User: What surface of the target does this binder cover?

The target is a helix-turn-helix domain-containing protein from Campylobacter: MRISASKRKIIKIMQEIEKKLEYHPIADLLEEYKIPRATYYTWRRRYIEYKNTCKVEDMVNMADGLNTKETYLLTFETDDKEIGSRIRKIRESMNLSITQFISGSIYTQAQMTYFESGQRKINIHFLTLLFLKYGINPNYILLNQEPQFIFTGYKENTIKKNNFKKKFF

The starting design is a 74-residue minibinder: MEDEVIDLLAELIEEVDNEDGLPKEAFAAYFEIIINALYIVRRLIDGEGSAEEVLRDLRRAEAALREARDRLRQ

The predicted pose of the binder on its target:
């Protein structure tokens, strides 16, 4: 799919700002580009989303490069307690109880208690749920990498396809 | 075709979730690939691109993930 001209212009502006942030405060850049701060954070979220969706060829190249122990030993180690703590912190920052957080999914309050305490490893299905339901960045949960949210997420009732809900919620 | 995309991604997630013997250190590399596969599926939910383009991209992501898994299993 081709990117619209207006979307391409926004991406270019965000690329320029990203490079200039090494040397300039964001407030000065927003004044220069005449971008309201609220607009900038909306555009920044979309820009991060764009960079991630353009990684298909990078994923192919990454797999071609993963051929030795050295490659995978450069990955970050994860600690189940640290992972659970980040899940809890992001849930609490949203003012949600455990029951509210997992509403509409196959998960139970008991499973969540084990996840948040680090007593049980999270799994990829759960990360997929958080990504789809809330737009939570799996790399924040796993690796403590910003940003915490990479899109708005989907409310349960906006997903009409039953197979999709059955597989991922 | 949409069902095919959904089933493919669900299968990949289940395979990784059930994989015995993978080093814990390898999961971070897998998750970056898996996160990009999730972005591909999101395009389908948002109506961005055709189902054919999404499926093609997801099959390329599947091939990349399986290759990474095979190389890490040595």
């Amino acid at each position: 799919m081709r990117i619209s001209a207006s979307k391409r212009k926004i991406i270019k502006i965000m690329q320029e700002i990203e490079k200039k942030l090494e040397y300039h405060p964001i407030a000065d850049l927003l004044e220069e580009y005449k971008i309201p701060r609220a607009t900038y954070y909306t555009w920044r979220r979309r820009y991060i989303e764009y960079k991630n969706t353009c990684k298909v060829e990078d994923m192919v190249n990454m797999a071609d490069g993963l051929n030795t122990k050295e490659t995978y030993l450069l990955t970050f180690e994860t600690d189940d307690k640290e992972i659970g703590s980040r899940i809890r912190k992001i849930r609490e920052s949203m003012n949600l109880s455990i029951t509210q957080f997992i509403s509409g999914s196959i998960y139970t309050q008991a499973q969540m208690t084990y996840f948040e305490s680090g007593q049980r490893k999270i799994n990829i299905h759960f990360l997929t749920l958080l990504f789809l339901k809330y737009g939570i960045n799996p790399n924040y949960i796993l690796l403590n990498q910003e940003p915490q949210f990479i899109f708005t997420g989907y409310k349960e009732n906006t997903i009409k396809k039953n197979n999709f809900k059955k597989k991922f919620f | 075709m949409e069902d095919e995309v959904i089933d493919l991604l669900a299968e990949l997630i289940e395979e990784v979730d059930n994989e015995d013997g993978l080093p814990k250190e390898a999961f971070a590399a897998y998750f970056e690939i898996i996160i990009n596969a999730l972005y591909i599926v999101r395009r389908l939910i948002d109506g961005e691109g055709s189902a054919e383009e999404v499926l093609r991209d997801l099959r390329r992501a599947e091939a990349a993930l399986r290759e990474a898994r095979d190389r890490l299993r040595q």

Expert: It covers a mostly helical surface, where nonpolar target residues such as Ile124, Phe131, Phe164 and Phe168 lie among polar and charged neighbours. The binder's first two helices supply most of the contact. All structures and outcomes here are computed predictions, not laboratory measurements.

User: In binder helix 3, Ala64 grazes target Met59, Val60 and Ala63, while Arg71 brushes target Ala63 and Asp64. Is A64G/R71L a gain, a loss or a wash?

Expert: A large predicted loss, with no reliable placement of the binder. Glycine may loosen the helix, and leucine removes a charge near target Asp64, but their effects cannot be separated. The start remains the working design.

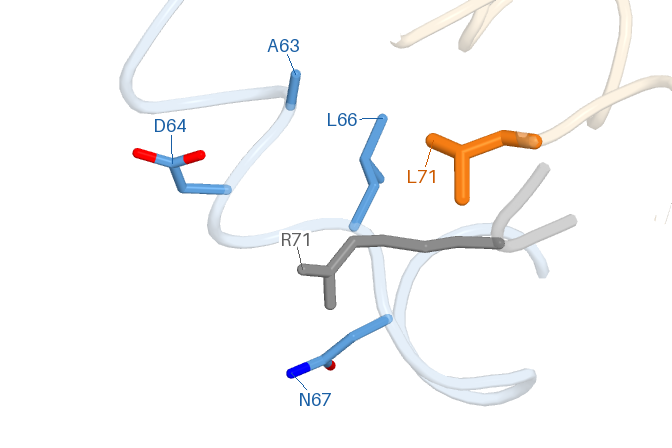
R71L is laid onto the earlier pose near target Ala63, Asp64, Leu66 and Asn67, with the old side chain gray, the new one orange and target residues blue. Each close-up shows one of several predicted models, with close polar atoms joined by dashes; the text follows the consensus of the predictions, so the two can differ.

User: In binder helix 2, Tyr39 rests against target Asn52, Thr53, Phe131 and Ile150, while Arg43 has no lasting contact. How does Y39F/R43H alter the interaction?

Expert: The predicted interaction is greatly diminished, and the variant has no dependable pose. The tyrosine hydroxyl may matter among those polar neighbours, though the histidine could also contribute.

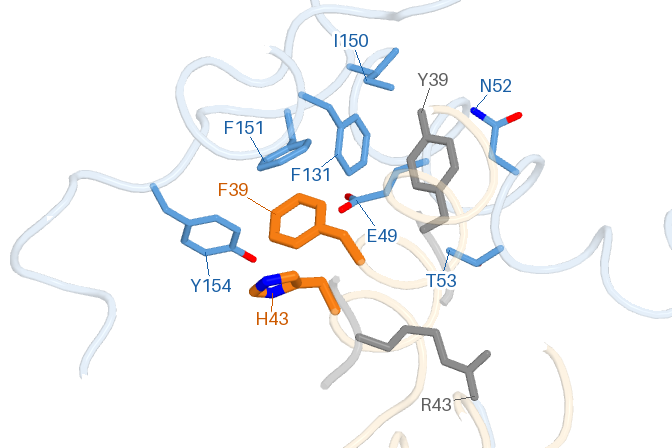
Y39F/R43H is laid onto the earlier pose near target Asn52, Thr53, Phe131 and Ile150.

User: Binder Glu32 in helix 2 lies against target Met62, and binder Glu48, in a loop, has no regular partner. Does E32L/E48L improve binding?

Expert: Yes, predicted binding improves, and this becomes the working design. Leu32 still meets target Met62, while Leu48 finds no steady contact. The pose shifts, and binder Lys24 loses its salt bridge to target Asp80. Leucine plausibly suits methionine better than a carboxylate does, but neither replacement is tested alone.

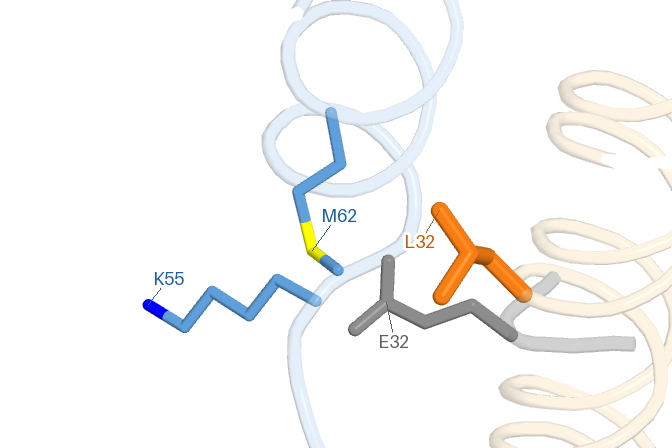
E32L is shown with target Lys55 and Met62.

User: Binder Arg42 in helix 2 leans on target Phe131 and Phe151. In which direction does R42M push binding?

Expert: Sharply downward, in the prediction. Methionine touches the same rings, but the pose moves, and binder Ile6 loses target Asn163 while binder Leu72 gains target Leu66. Nonpolar contact alone seems insufficient at position 42, so arginine's charge or reach may matter.

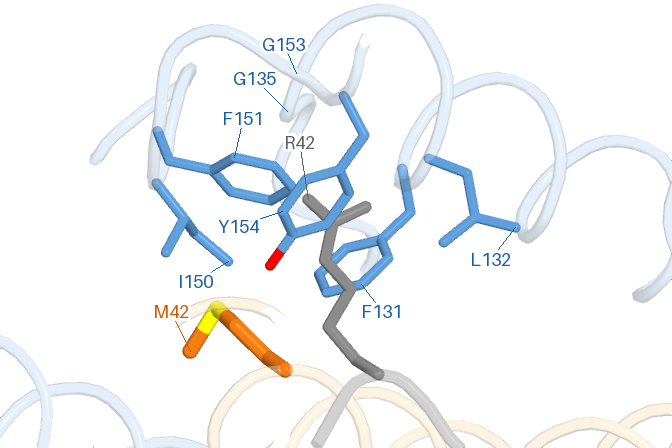
R42M is shown with target Phe131, Ile150, Phe151 and Tyr154.

User: Binder Phe31 in helix 2 sits among target Ile124, Leu127 and Leu142. Does F31Y favour binding or disfavour it?

Expert: It is predicted to favour it, and Tyr31 joins the working design. The ring keeps the same partners in a shifted pose. Tyrosine preserves aromatic packing while adding a hydroxyl, but these contacts do not explain the gain.

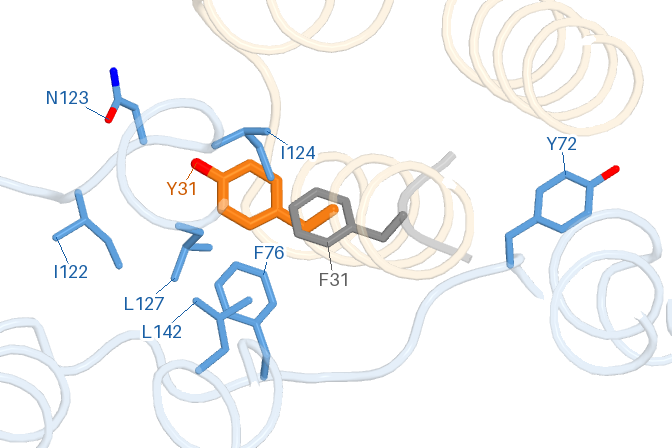
F31Y is shown with target Phe76, Ile124, Leu127 and Leu142.

User: Binder Ala10 in helix 1 touches target Lys167 and Phe168. Quick check on A10W: gain, loss or wash?

Expert: A predicted loss. Tryptophan keeps both partners and reaches target His125. Elsewhere, binder Ile45 trades target Ile159 for Tyr154, which also gains a hydrogen bond from binder Asp46. The bulky ring may disturb how the helices seat, despite its added contact.

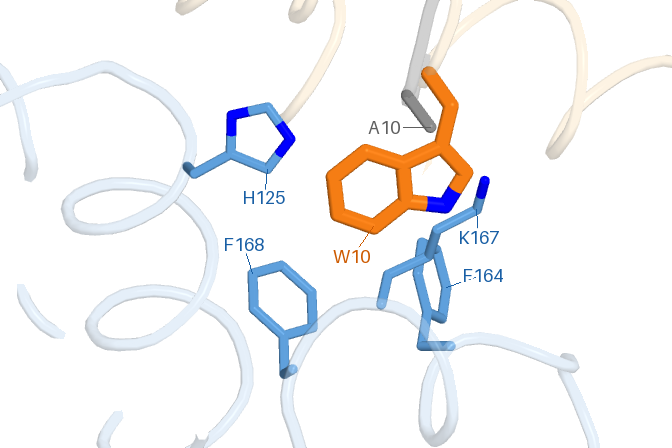
A10W is shown with target His125, Phe164, Lys167 and Phe168.

User: Binder Val16 in helix 1 only skims target Ile124. What does V16K do to the interaction?

Expert: It greatly weakens the predicted interaction, leaving no trustworthy bound arrangement. A charge beside nonpolar Ile124 may be costly, even at a position that makes little contact.

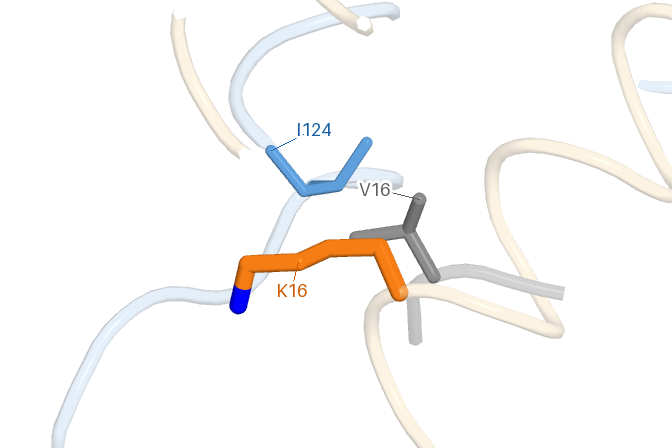
V16K is shown with target Ile124.

User: In binder helix 2, Lys24 contacts target Thr78, and Ile35 sits on target Pro138. Does K24Y/I35G improve binding?

Expert: No, predicted binding is far worse, and the binder's placement becomes uncertain. Glycine removes the side chain that covers Pro138 and tends to destabilize helices. That is a plausible cause, although Tyr24 may share the blame.

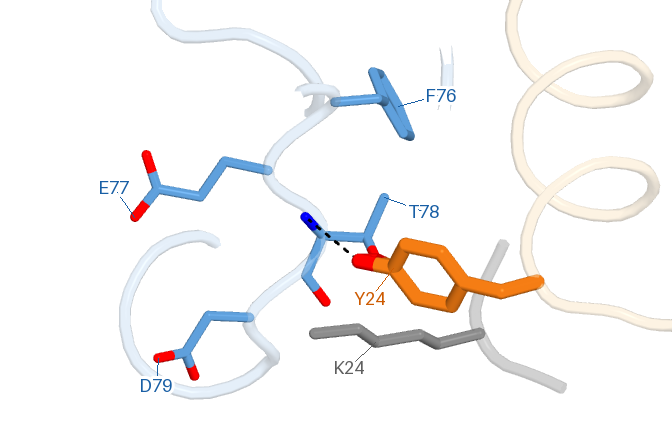
K24Y is shown with target Phe76, Glu77, Thr78 and Asp79.

User: Binder Ile6 in helix 1 nestles against target Phe164, Lys167 and Phe168. Which way does I6M push binding?

Expert: Steeply downward, as modelled. Methionine keeps both phenylalanines and exchanges Lys167 for target Asn163. Branched isoleucine may fit better than a flexible chain, but so small a contact change hardly explains so large a loss.

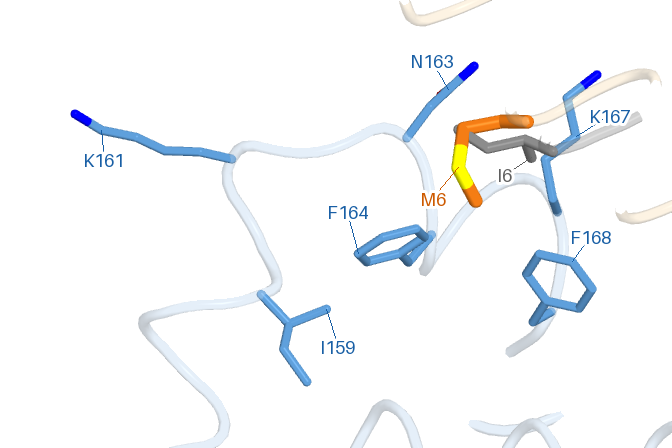
I6M is shown with target Asn163, Phe164, Lys167 and Phe168.

User: Binder Phe27 in helix 2 meets target Phe76, and Leu48 in the binder's loop grazes target Tyr50. Does F27E/L48E favour binding or disfavour it?

Expert: It favours predicted binding, and both replacements enter the working design. Glu27 forms a salt bridge with target Lys121, and the restored Glu48 forms one with target Arg45. In the shifted pose, binder Asp7 pairs with target Lys161, and binder Tyr31 hydrogen-bonds to the backbone of target Ile124 while losing Leu142. Matching the target's positive charges probably helps, though neither glutamate can be credited alone.

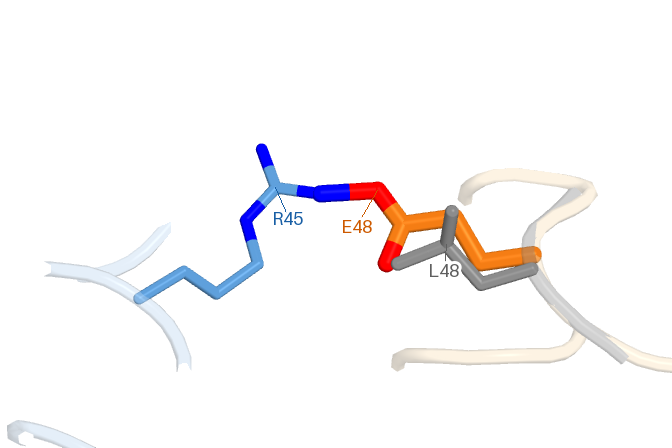
L48E is shown with target Arg45, with the old binder laid onto the new pose.

User: Binder Arg42 now forms a salt bridge with target Glu49 and touches target Phe131 and Phe151, close to the like charge of target Arg45. Binder Ile45, also in helix 2, contacts target Phe151, Thr158 and Ile159. Is R42V/I45L a gain, a loss or a wash?

Expert: A large computed loss. The pose moves, leaving Val42 against target Tyr154 and Leu45 against target Phe164, and the salt bridges to target Glu49 and Lys161 disappear. Together with R42M, this suggests a preference for arginine at 42, though Leu45 may also hurt.

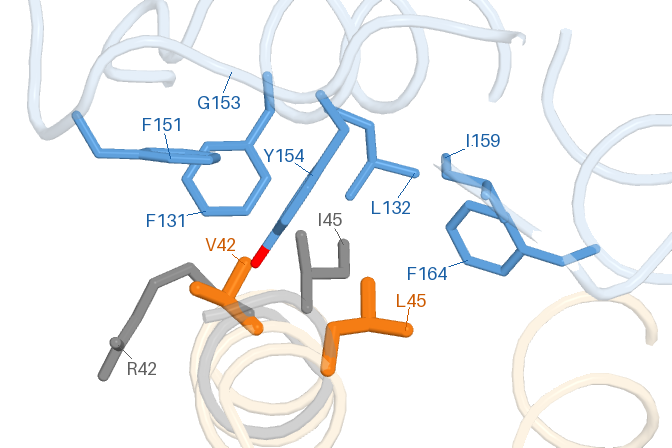
R42V/I45L is shown with target Phe131, Phe151, Tyr154, Ile159 and Phe164.

User: Binder Tyr39 now hydrogen-bonds to target Asn137 and touches target Glu49 besides its earlier partners. Ala68 in binder helix 3 lightly contacts target Val60 and Ala63. How does Y39R/A68S alter the interaction?

Expert: The modelled interaction is much diminished. The binder shifts, Arg39 only brushes target Asn137 and Asn139, and Ser68 has no consistent partner. Both variants lacking Tyr39 fare badly, suggesting that its ring and hydroxyl suit this partly polar site, but each carries a second replacement.

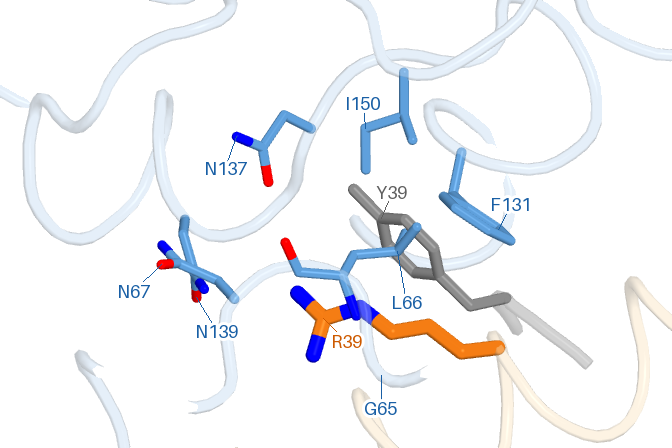
Y39R is shown with target Phe131, Asn137, Asn139 and Ile150.

User: Binder Ile34 in helix 2 presses against target Ile124. Does I34H improve binding?

Expert: No, it makes predicted binding worse. Histidine keeps that contact and adds a hydrogen bond to target Thr128, but binder Tyr31 loses its backbone hydrogen bond and binder Ala29 leaves target Met62 and Ala63. The new bond may not repay the cost of putting a polar ring against a nonpolar patch.

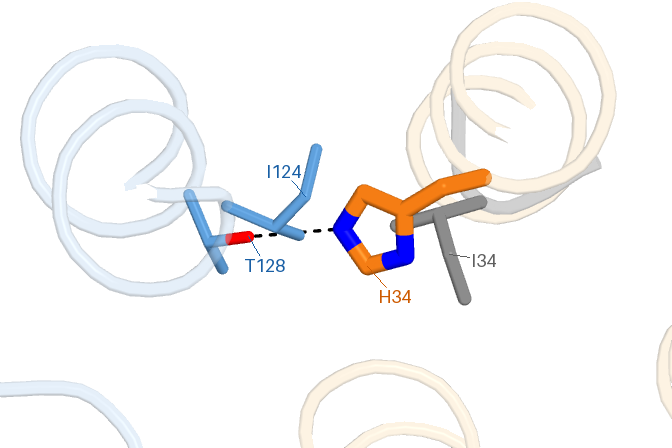
I34H is shown with target Ile124 and Thr128.

User: Binder Asp17 in helix 1 hydrogen-bonds to the backbone of target Ile124 and His125, and binder Glu67 in helix 3 touches target Val60. In which direction does D17V/E67V push binding?

Expert: Far downward, by prediction. In an altered pose, Val17 only skims Ile124 and His125, and Val67 makes no lasting contact. Valine's side chain cannot accept hydrogen bonds, so losing the aspartate is the likelier cause, although it is not isolated.

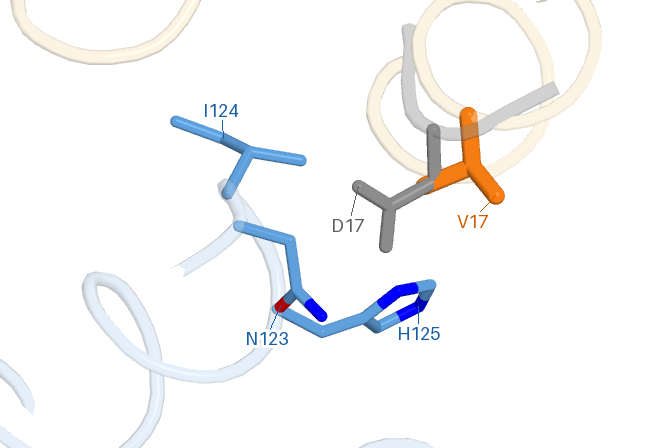
D17V is shown with target Asn123, Ile124 and His125.

User: Binder Leu44 in helix 2 rests on target Ile159, and binder Glu48 pairs with target Arg45. Does L44F/E48L favour binding or disfavour it?

Expert: Neither, it seems: predicted binding is about the same, and the working design stays. Phe44 grazes target Ile159, and Leu48 grazes target Phe151. Salt bridges to target Arg45 and Lys161 go, but the shifted pose restores contacts from binder Ile13, Asp17 and Tyr31 to target Ile124, Asn123 and Leu142, respectively. These may compensate, and the Glu48 bridge appears dispensable.

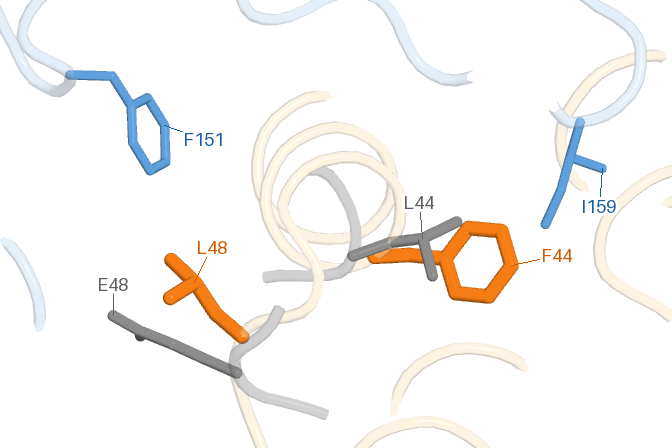
L44F/E48L is shown with target Phe151 and Ile159, with the old binder laid onto the new pose.

User: Which design ranks highest overall?

Expert: The one carrying F27E/F31Y/E32L, with position 48 back at its starting glutamate. Its interface is confidently predicted, and it ranks far above the start.

Its sequence is: MEDEVIDLLAELIEEVDNEDGLPKEAEAAYYLIIINALYIVRRLIDGEGSAEEVLRDLRRAEAALREARDRLRQ

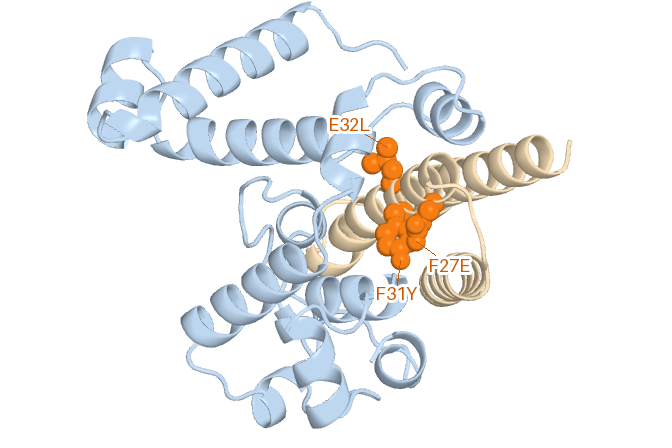
The final complex is shown with the target pale blue, the binder pale orange and the side chains of F27E/F31Y/E32L as orange spheres.

User: What does this target want from a binder?

Expert: The predictions favour nonpolar packing along helices 1 and 2, supported by well-placed polar groups. On binder helix 1, that means branched Ile6 and small Ala10 against target Phe168 and its neighbours, nonpolar Val16, and probably Asp17 to accept hydrogen bonds from the target backbone.

On binder helix 2, they favour Tyr31 and nonpolar Ile34 beside target Ile124, and long, charged Arg42 across target Phe131 and Phe151. Paired replacements give less direct support for aliphatic side chains at 32, 35 and 45, tyrosine at 39, and an acid at 27 facing target Lys121. Position 48 appears tolerant of glutamate or leucine.

They argue against methionine at 6 or 42, great bulk at 10, positive charge at 16 and a polar ring at 34, even where the new side chain keeps or adds contacts.